Target, a NIPSNAP protein from Bradyrhizobium (possibly a single domain of it): MPAVVMQFVSHPRPGSDLATVLQLAKDGAALWRKHGADVSYWSVIGGEVGNYAFVARFDSVEAYGRTLASLGADPAFVEFQAKRLKAGQSDWVRSNVSIQVDL

Starting nanobody (VHH): EVQLVESGGGLVQAGGSLRLFCAASGFTIFFYNMAWLRQAPGKRREWVATIGLMMDTKYADSVKDRFTISRDNAKNTVSLQMNSLKPEDTAIYFCARVDNGGSSPERLDYTYWGQGTQVTVSS

Predicted starting complex, target first:
């Protein structure tokens, strides 16, 4: 089954606190991992320099769908999303989900 | 065929609340950012809110803290909870699919949107 990668790109706002940005990313990663995602976090050093990418990998489209369903039902995730929005540390730039193409 | 069908509009007094619903068919929403737009009589269609793949959200300044966008991927629906409604919120509200992965109103690309649902807020 082809792997799936979800990518969430953000940019810290002027005056943001990097320690807070990183802590929110750690908290988000813990919740995604609790629900089965393989998470990594990337600082963009070329192209759109200054952006960060939160990346979640799944073994299949079905695994991706199950994680979205269980996160959406988790009160801790709902609370985290409210906290992240209130903290106002970063702007959401774009999101994509990709499926692996076999070469 | 891709379809988006809005419902839940109506007449409400200022200070009141409404919840709009958007039912999607012909595609699954969990691959897309989804948005609400609105158009008042004689005005351009304007962006209201976007919800992303991670259930992250973004709101126009005019509705921030009053409106809440949500998605139910299992039911293939998007909702907009509208609280503390004002006469200025009177418009036709459209559900839209975002086709370029963007979140910012100036960069959103909407290929599909519904016929809309009328919201009228009286003084």
């Amino acid at each position: 089954m082809p792997a799936v990668v979800m990518q969430f790109v953000s940019h810290p706002r002027p005056g943001s606190d990097l320690a807070t940005v990183l802590q929110l990313a750690k908290d988000g990663a813990a919740l995604w991992r609790k629900h089965g995602a393989d998470v990594s976090y990337w600082s963009v050093i070329g192209g759109e320099v200054g952006n960060y990418a939160f990346v979640a990998r799944f073994d299949s489209v079905e695994a991706y769908g199950r994680t979205l369903a269980s996160l959406g039902a988790d009160p801790a995730f709902v609370e985290f999303q409210a906290k992240r929005l209130k903290a106002g540390q970063s702007d959401w730039v774009r999101s994509n989900v990709s499926i692996q193409v076999d070469l | 065929e891709v379809q988006l069908v809005e419902s839940g509009g109506g007449l409400v007094q200022a200070g009141g609340s409404l919840r709009l619903f958007c039912a999607a068919s012909g595609f699954t929403i969990f691959f897309y950012n989804m948005a609400w737009l609105r158009q008042a009589p004689g005005k351009r269609r304007e962006w209201v809110a976007t919800i992303g793949l991670m259930m992250d959200t973004k709101y126009a300044d005019s509705v921030k803290d009053r409106f809440t966008i949500s998605r139910d991927n299992a039911k293939n629906t998007v909702s907009l909870q509208m609280n503390s409604l004002k006469p200025e919120d009177t418009a036709i509200y459209f559900c839209a699919r975002v086709d370029n992965g963007g979140s910012s109103p100036e960069r959103l690309d909407y290929t599909y949107w519904g016929q809309g649902t009328q919201v009228t807020v009286s003084s």

The site spans target helices, which carry Y64, L68, F77, Q81, R84 and L85, and target strands, which carry M6, F8, W92, S95 and V97. Residues belong to the binder unless marked as the target's, and numbering is sequential along each chain, not by an antibody scheme. All structures and binding outcomes here are computed, not measured. Each candidate is built on and compared with the baseline, the best design so far.

## Candidate 1

Q: What does I51->T/G101->A do?

A: It is predicted to be deleterious. G101 in CDR3 makes a backbone-to-backbone hydrogen bond with target S95 that alanine loses, perhaps because the loop needs glycine's flexibility. D56 and S103 also lose hydrogen bonds to target W92, a residue I51 only grazes.

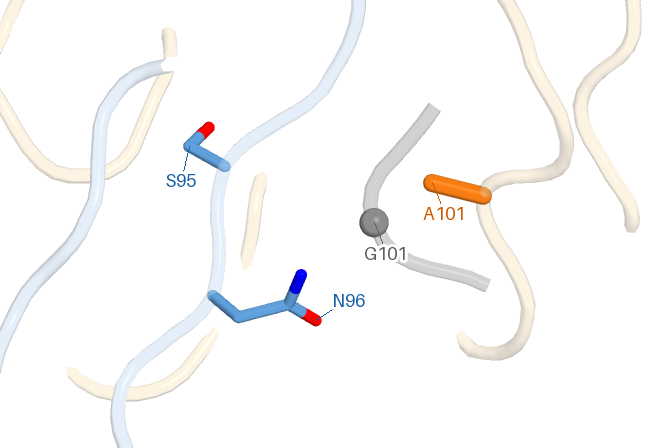
G101->A near target S95 and N96, with the old side chain gray, the new one orange and target residues blue. Throughout, dashed lines are the polar contacts of just the one model drawn; a bond that most other predictions lack is treated as absent in the text.

## Candidate 2

Q: How does F31->L/M54->A fare?

A: The predicted effect is neutral. In CDR1, leucine loosens the contact with target V97. In CDR2, alanine gives up target F54 but still meets target M6, F8 and W32 and keeps the backbone hydrogen bond to target Q81, so methionine's length seems dispensable.

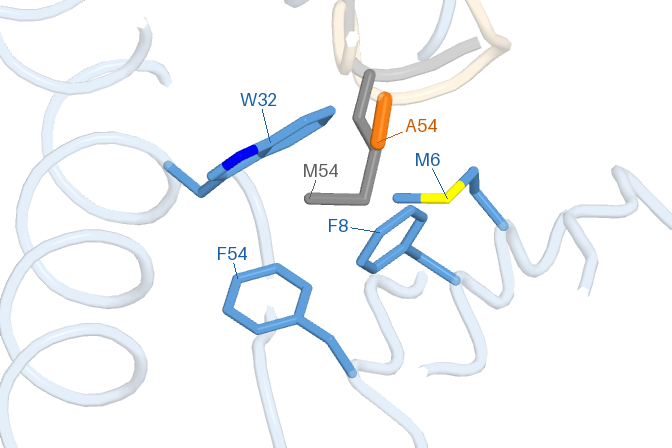
M54->A beside target M6, F8, W32 and F54.

## Candidate 3

Q: What follows from F30->W/T50->F/S103->M?

A: This is expected to hurt. W30 adds contact with target G65 and a backbone hydrogen bond to target Y64. However, while F50 stays against target W92, N33, D56 and residue 103 lose their hold on it, possibly through crowding.

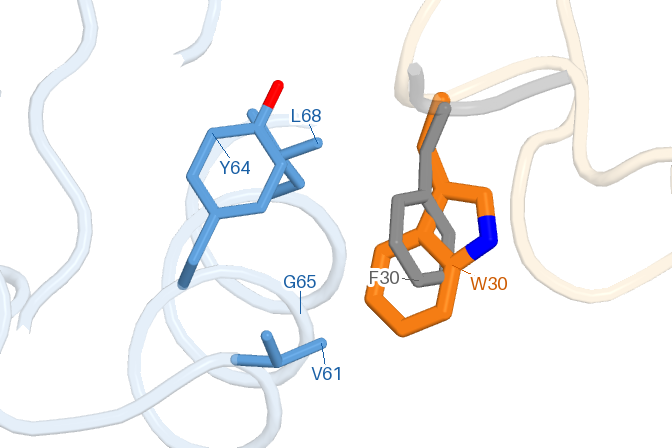
F30->W with target V61, Y64, G65 and L68.

## Candidate 4

Q: What about F31->L/K58->E?

A: The design is predicted to bind worse. Residue 31 shifts from target V97 to target Y64. E58 still lies against target W92, but D56 loses its hydrogen bond there; a second negative charge so near D56 may disturb CDR2.

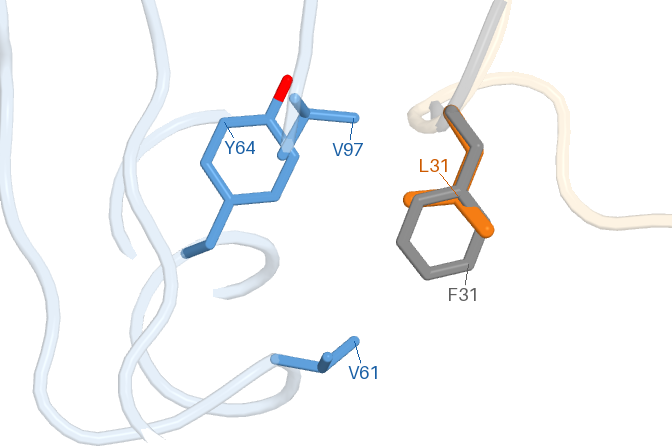
F31->L among target V61, Y64 and V97.

## Candidate 5

Q: What is the effect of F30->S/M54->A?

A: The modelled interface improves greatly, and this becomes the baseline. S30 trades aromatic packing on target Y64 and L68 for a backbone hydrogen bond to that tyrosine, and A54 again lets go of target F54. Meanwhile F31 gains target V61 and Y64, and M55 gains target L68. Smaller side chains may let both loops settle against the helices, though neither change is tested alone.

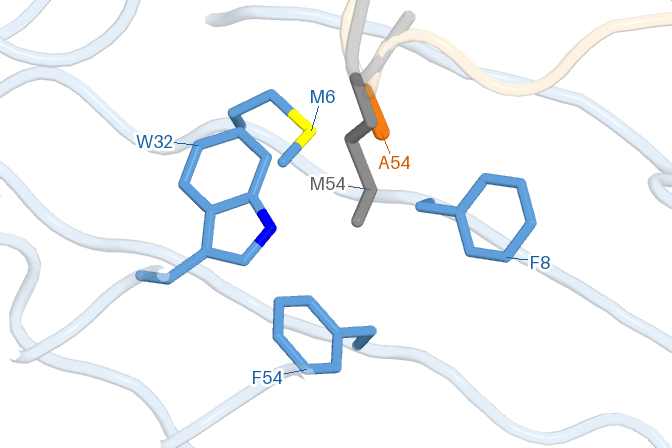
M54->A with target M6, F8, W32 and F54.

## Candidate 6

Q: How does G52->N/M55->F/T111->D compare?

A: It is predicted to be neutral. N52 reaches target F8, W92 and S95, and F55 adds packing on target L71 and Q81. CDR3 loses hydrogen bonds to target S95 and W92, which may offset those gains. Residue 111 has no lasting contact in either form.

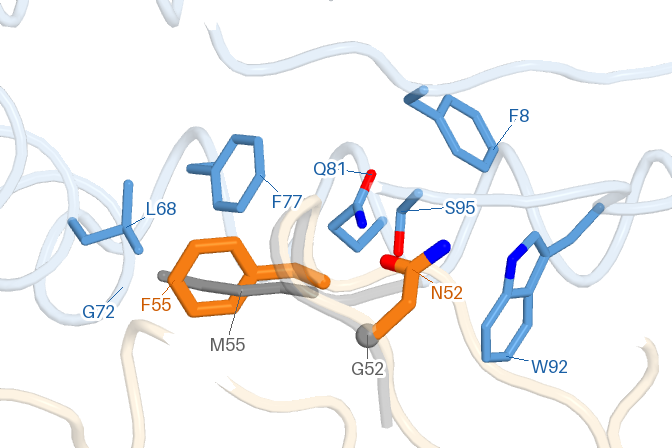
M55->F and G52->N with target F8, L68, F77, Q81, W92 and S95.

## Candidate 7

Q: And G52->N/M55->F/T57->V?

A: The predicted effect is positive, and all three changes enter the baseline. N52 meets target W92 and S95, while the F55 ring lies against target L68, L71, G72, F77 and Q81. V57 rests on target L85, which threonine only brushes. Swapping a hydroxyl for a methyl plausibly suits that leucine, although this candidate also differs from the previous one in keeping T111.

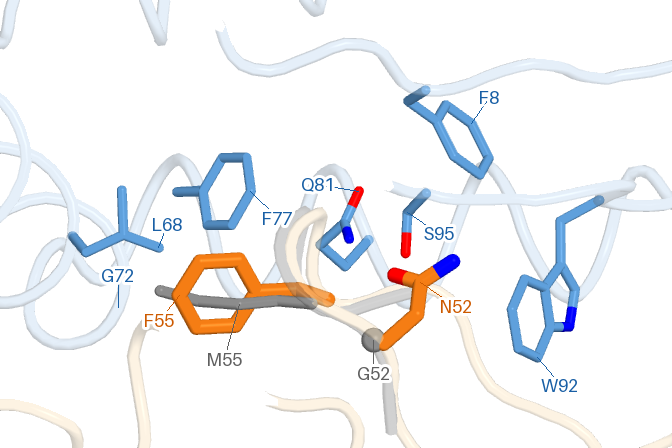
M55->F and G52->N amid target L68, G72, F77, Q81, W92 and S95.

## Candidate 8

Q: What comes of L53->I/R107->I?

A: Predicted binding is about the same. I53 keeps leucine's contacts with target S95, N96 and V97 and adds target M6, to no evident benefit. Position 107 in CDR3 engages the target neither before nor after.

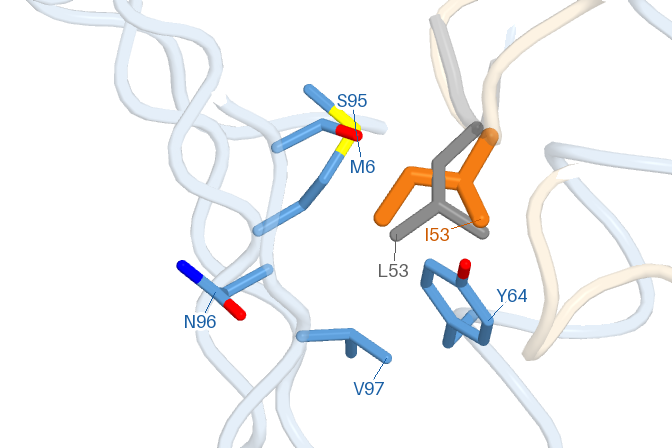
L53->I beside target M6, S95, N96 and V97.

## Candidate 9

Q: Where does L53->I/E106->D/L108->S lead?

A: The modelled interface holds level. I53 again adds target M6. Positions 106 and 108 have no stable target contact, which may explain their tolerance.

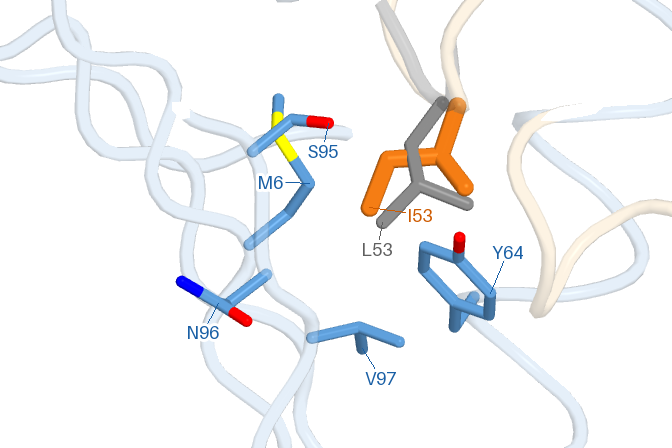
L53->I with target M6, Y64 and S95 to V97.

## Candidate 10

Q: What happens with S30->T/F31->T/F55->R?

A: It is predicted to be strongly deleterious. No reliable pose emerges, so the new contacts are unknown. The changes remove two aromatic rings, F31 from target V61, Y64 and V97 and F55 from the patch around target L68 and F77, where arginine's charge would probably be poorly accommodated.

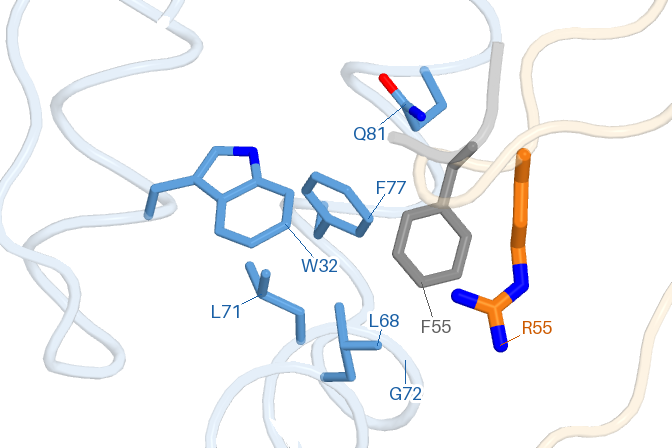
F55->R near target W32, L68, L71, G72, F77 and Q81.

## Candidate 11

Q: How does S30->L/N100->S turn out?

A: The predicted effect is negative. L30 keeps the backbone hydrogen bond and adds packing on target Y64 and G65, yet framework N73 loses target L68 and D56 loses target W92. Residue 100 makes no steady contact, so bulk at 30 may be shifting the binder.

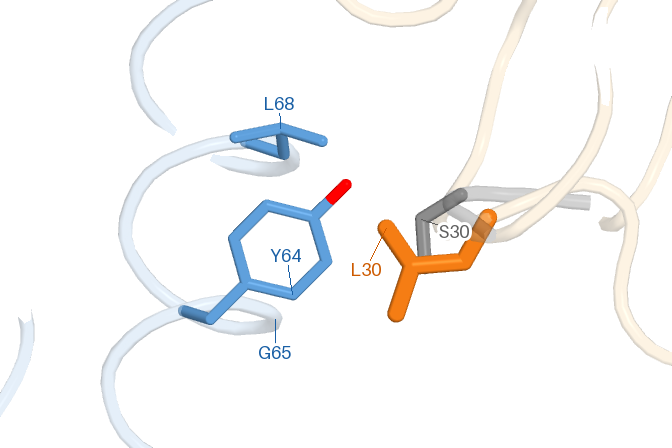
S30->L against target Y64, G65 and L68.

## Candidate 12

Q: What does N33->F/T50->I/D56->A bring?

A: The modelled interface deteriorates. F33 replaces a hydrogen bond to target S95 with packing, I50 nearly leaves target W92, and A56 cannot form aspartate's salt bridge with target R84. The backbones of A54 and F55 also lose their bonds to target Q81. Nonpolar contact seems a poor substitute for these polar links.

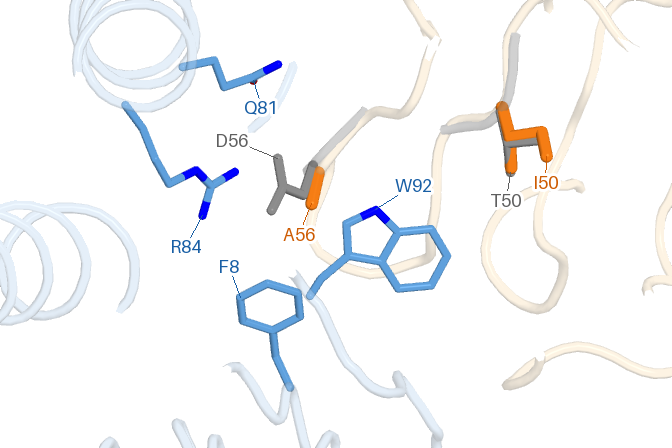
D56->A and T50->I with target F8, Q81, R84 and W92.

## Candidate 13

Q: What is the result of L53->I/S104->R?

A: It is expected neither to help nor to hurt. I53 picks up target M6 as before, and R104, like the serine, finds no steady partner on the target.

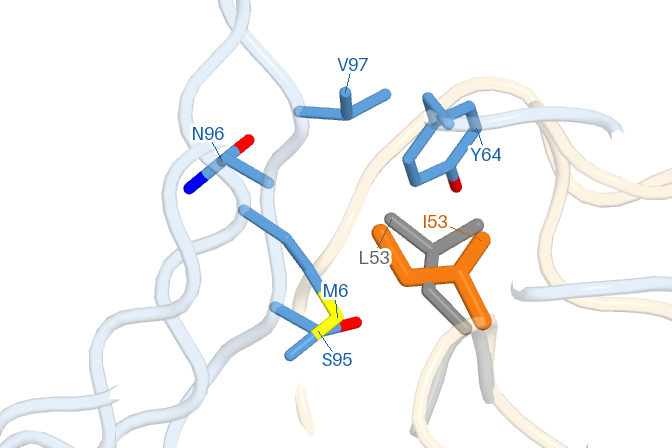
L53->I near target M6, S95, N96 and V97.

## Candidate 14

Q: How does the design respond to F31->W/N52->L/Y59->R?

A: It is predicted to bind far worse. W31 keeps the same partners, L52 exchanges target S95 for target F8, and R59 loses a glancing contact with target L85. S30 and F55 both come off target L68, and T50 off target W92. This suggests a disturbed fit that cannot be pinned on one change.

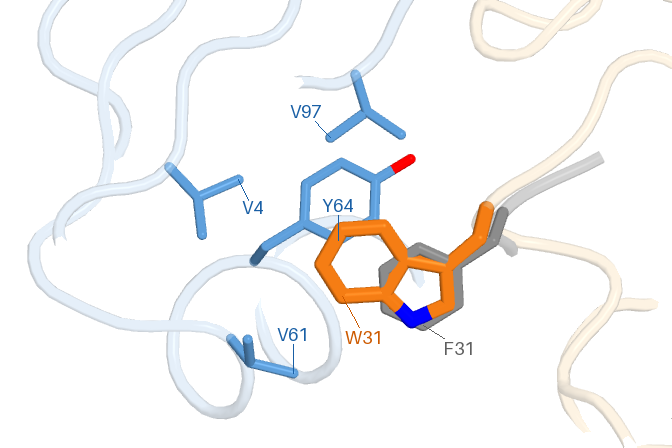
F31->W among target V4, V61, Y64 and V97.

## Candidate 15

Q: What about D56->M/P105->N?

A: The pair is predicted to be neutral. M56 still lies against target R84 and W92, but the salt bridge, the contact with target F8 and both backbone bonds to target Q81 disappear. Residue 105 stays off the target. The contacts do not explain why these losses cost so little.

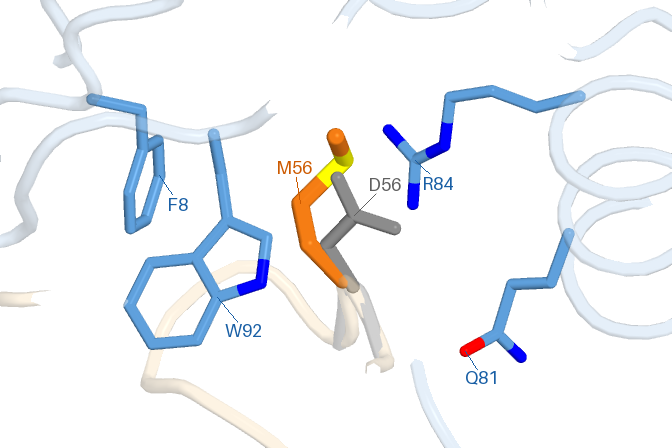
D56->M beside target F8, Q81, R84 and W92.

## Candidate 16

Q: What does F31->D/L53->W do?

A: It is expected to hurt badly, and no dependable pose is found. Both original residues cover target V97. Aspartate would bring charge to a hydrophobic patch, and tryptophan may be too large where leucine and isoleucine fit; either could be responsible.

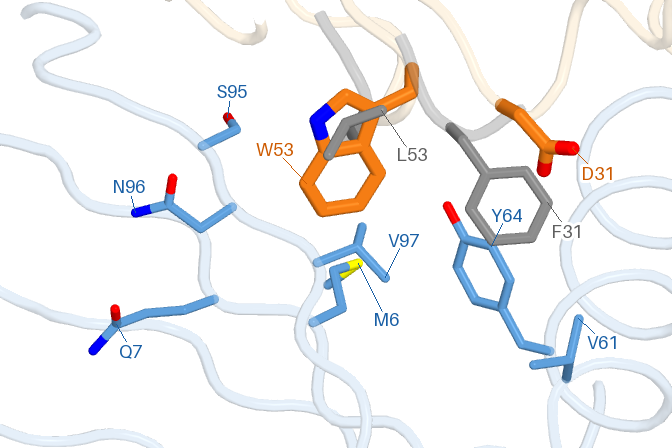
L53->W and F31->D with target M6, V61, Y64 and S95 to V97.

## Candidate 17

Q: How does A54->M/V57->T/S103->P fare?

A: The predicted effect is strongly negative. M54 gains target W32 and F54 but loses target M6, T57 slackens against target L85, and P103 meets target W92. Two changes undo earlier ones, consistent with a preference for A54 and V57, though proline may also distort CDR3.

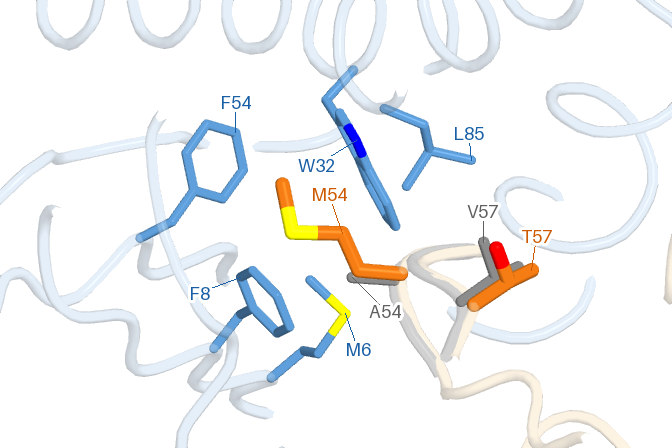
A54->M and V57->T with target M6, F8, W32, F54 and L85.

## The resulting design

The best design is candidate 7, which carries F30->S/G52->N/M54->A/M55->F/T57->V. It is predicted to bind far better than the start, with a confidently modelled interface.

Its sequence: EVQLVESGGGLVQAGGSLRLFCAASGFTISFYNMAWLRQAPGKRREWVATINLAFDVKYADSVKDRFTISRDNAKNTVSLQMNSLKPEDTAIYFCARVDNGGSSPERLDYTYWGQGTQVTVSS

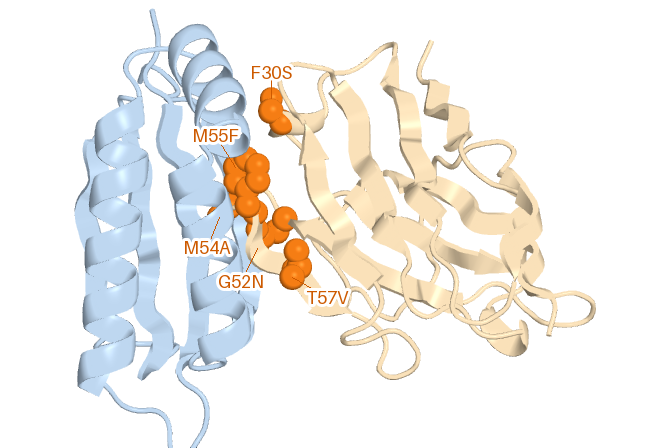
The final complex, with the target pale blue, the binder pale orange and side chains that differ from the start as orange spheres.

## What this target wants

The predictions favor an interface carried by CDR1 and CDR2, with framework N73 and A74 against target L68 and A69. Its hydrophobic anchors are F31 on target V61, Y64 and V97, leucine or isoleucine at 53 along the strand, F55 near target L68 and F77, and V57 on target L85. Small residues at 30 and 54 appear to let their neighbors seat well.

Around target W92 and S95, the favored design has polar N33, T50, N52 and K58. D56 pairs with target R84, although methionine is tolerated there, as are the changes tried at CDR3 positions 104 to 108.

The predictions argue against bulk at 30, charge at 31 or 55, tryptophan at 53, and larger hydrophobic residues at 33, 50 or 52. Since every candidate combines changes, these preferences for single positions remain inferences.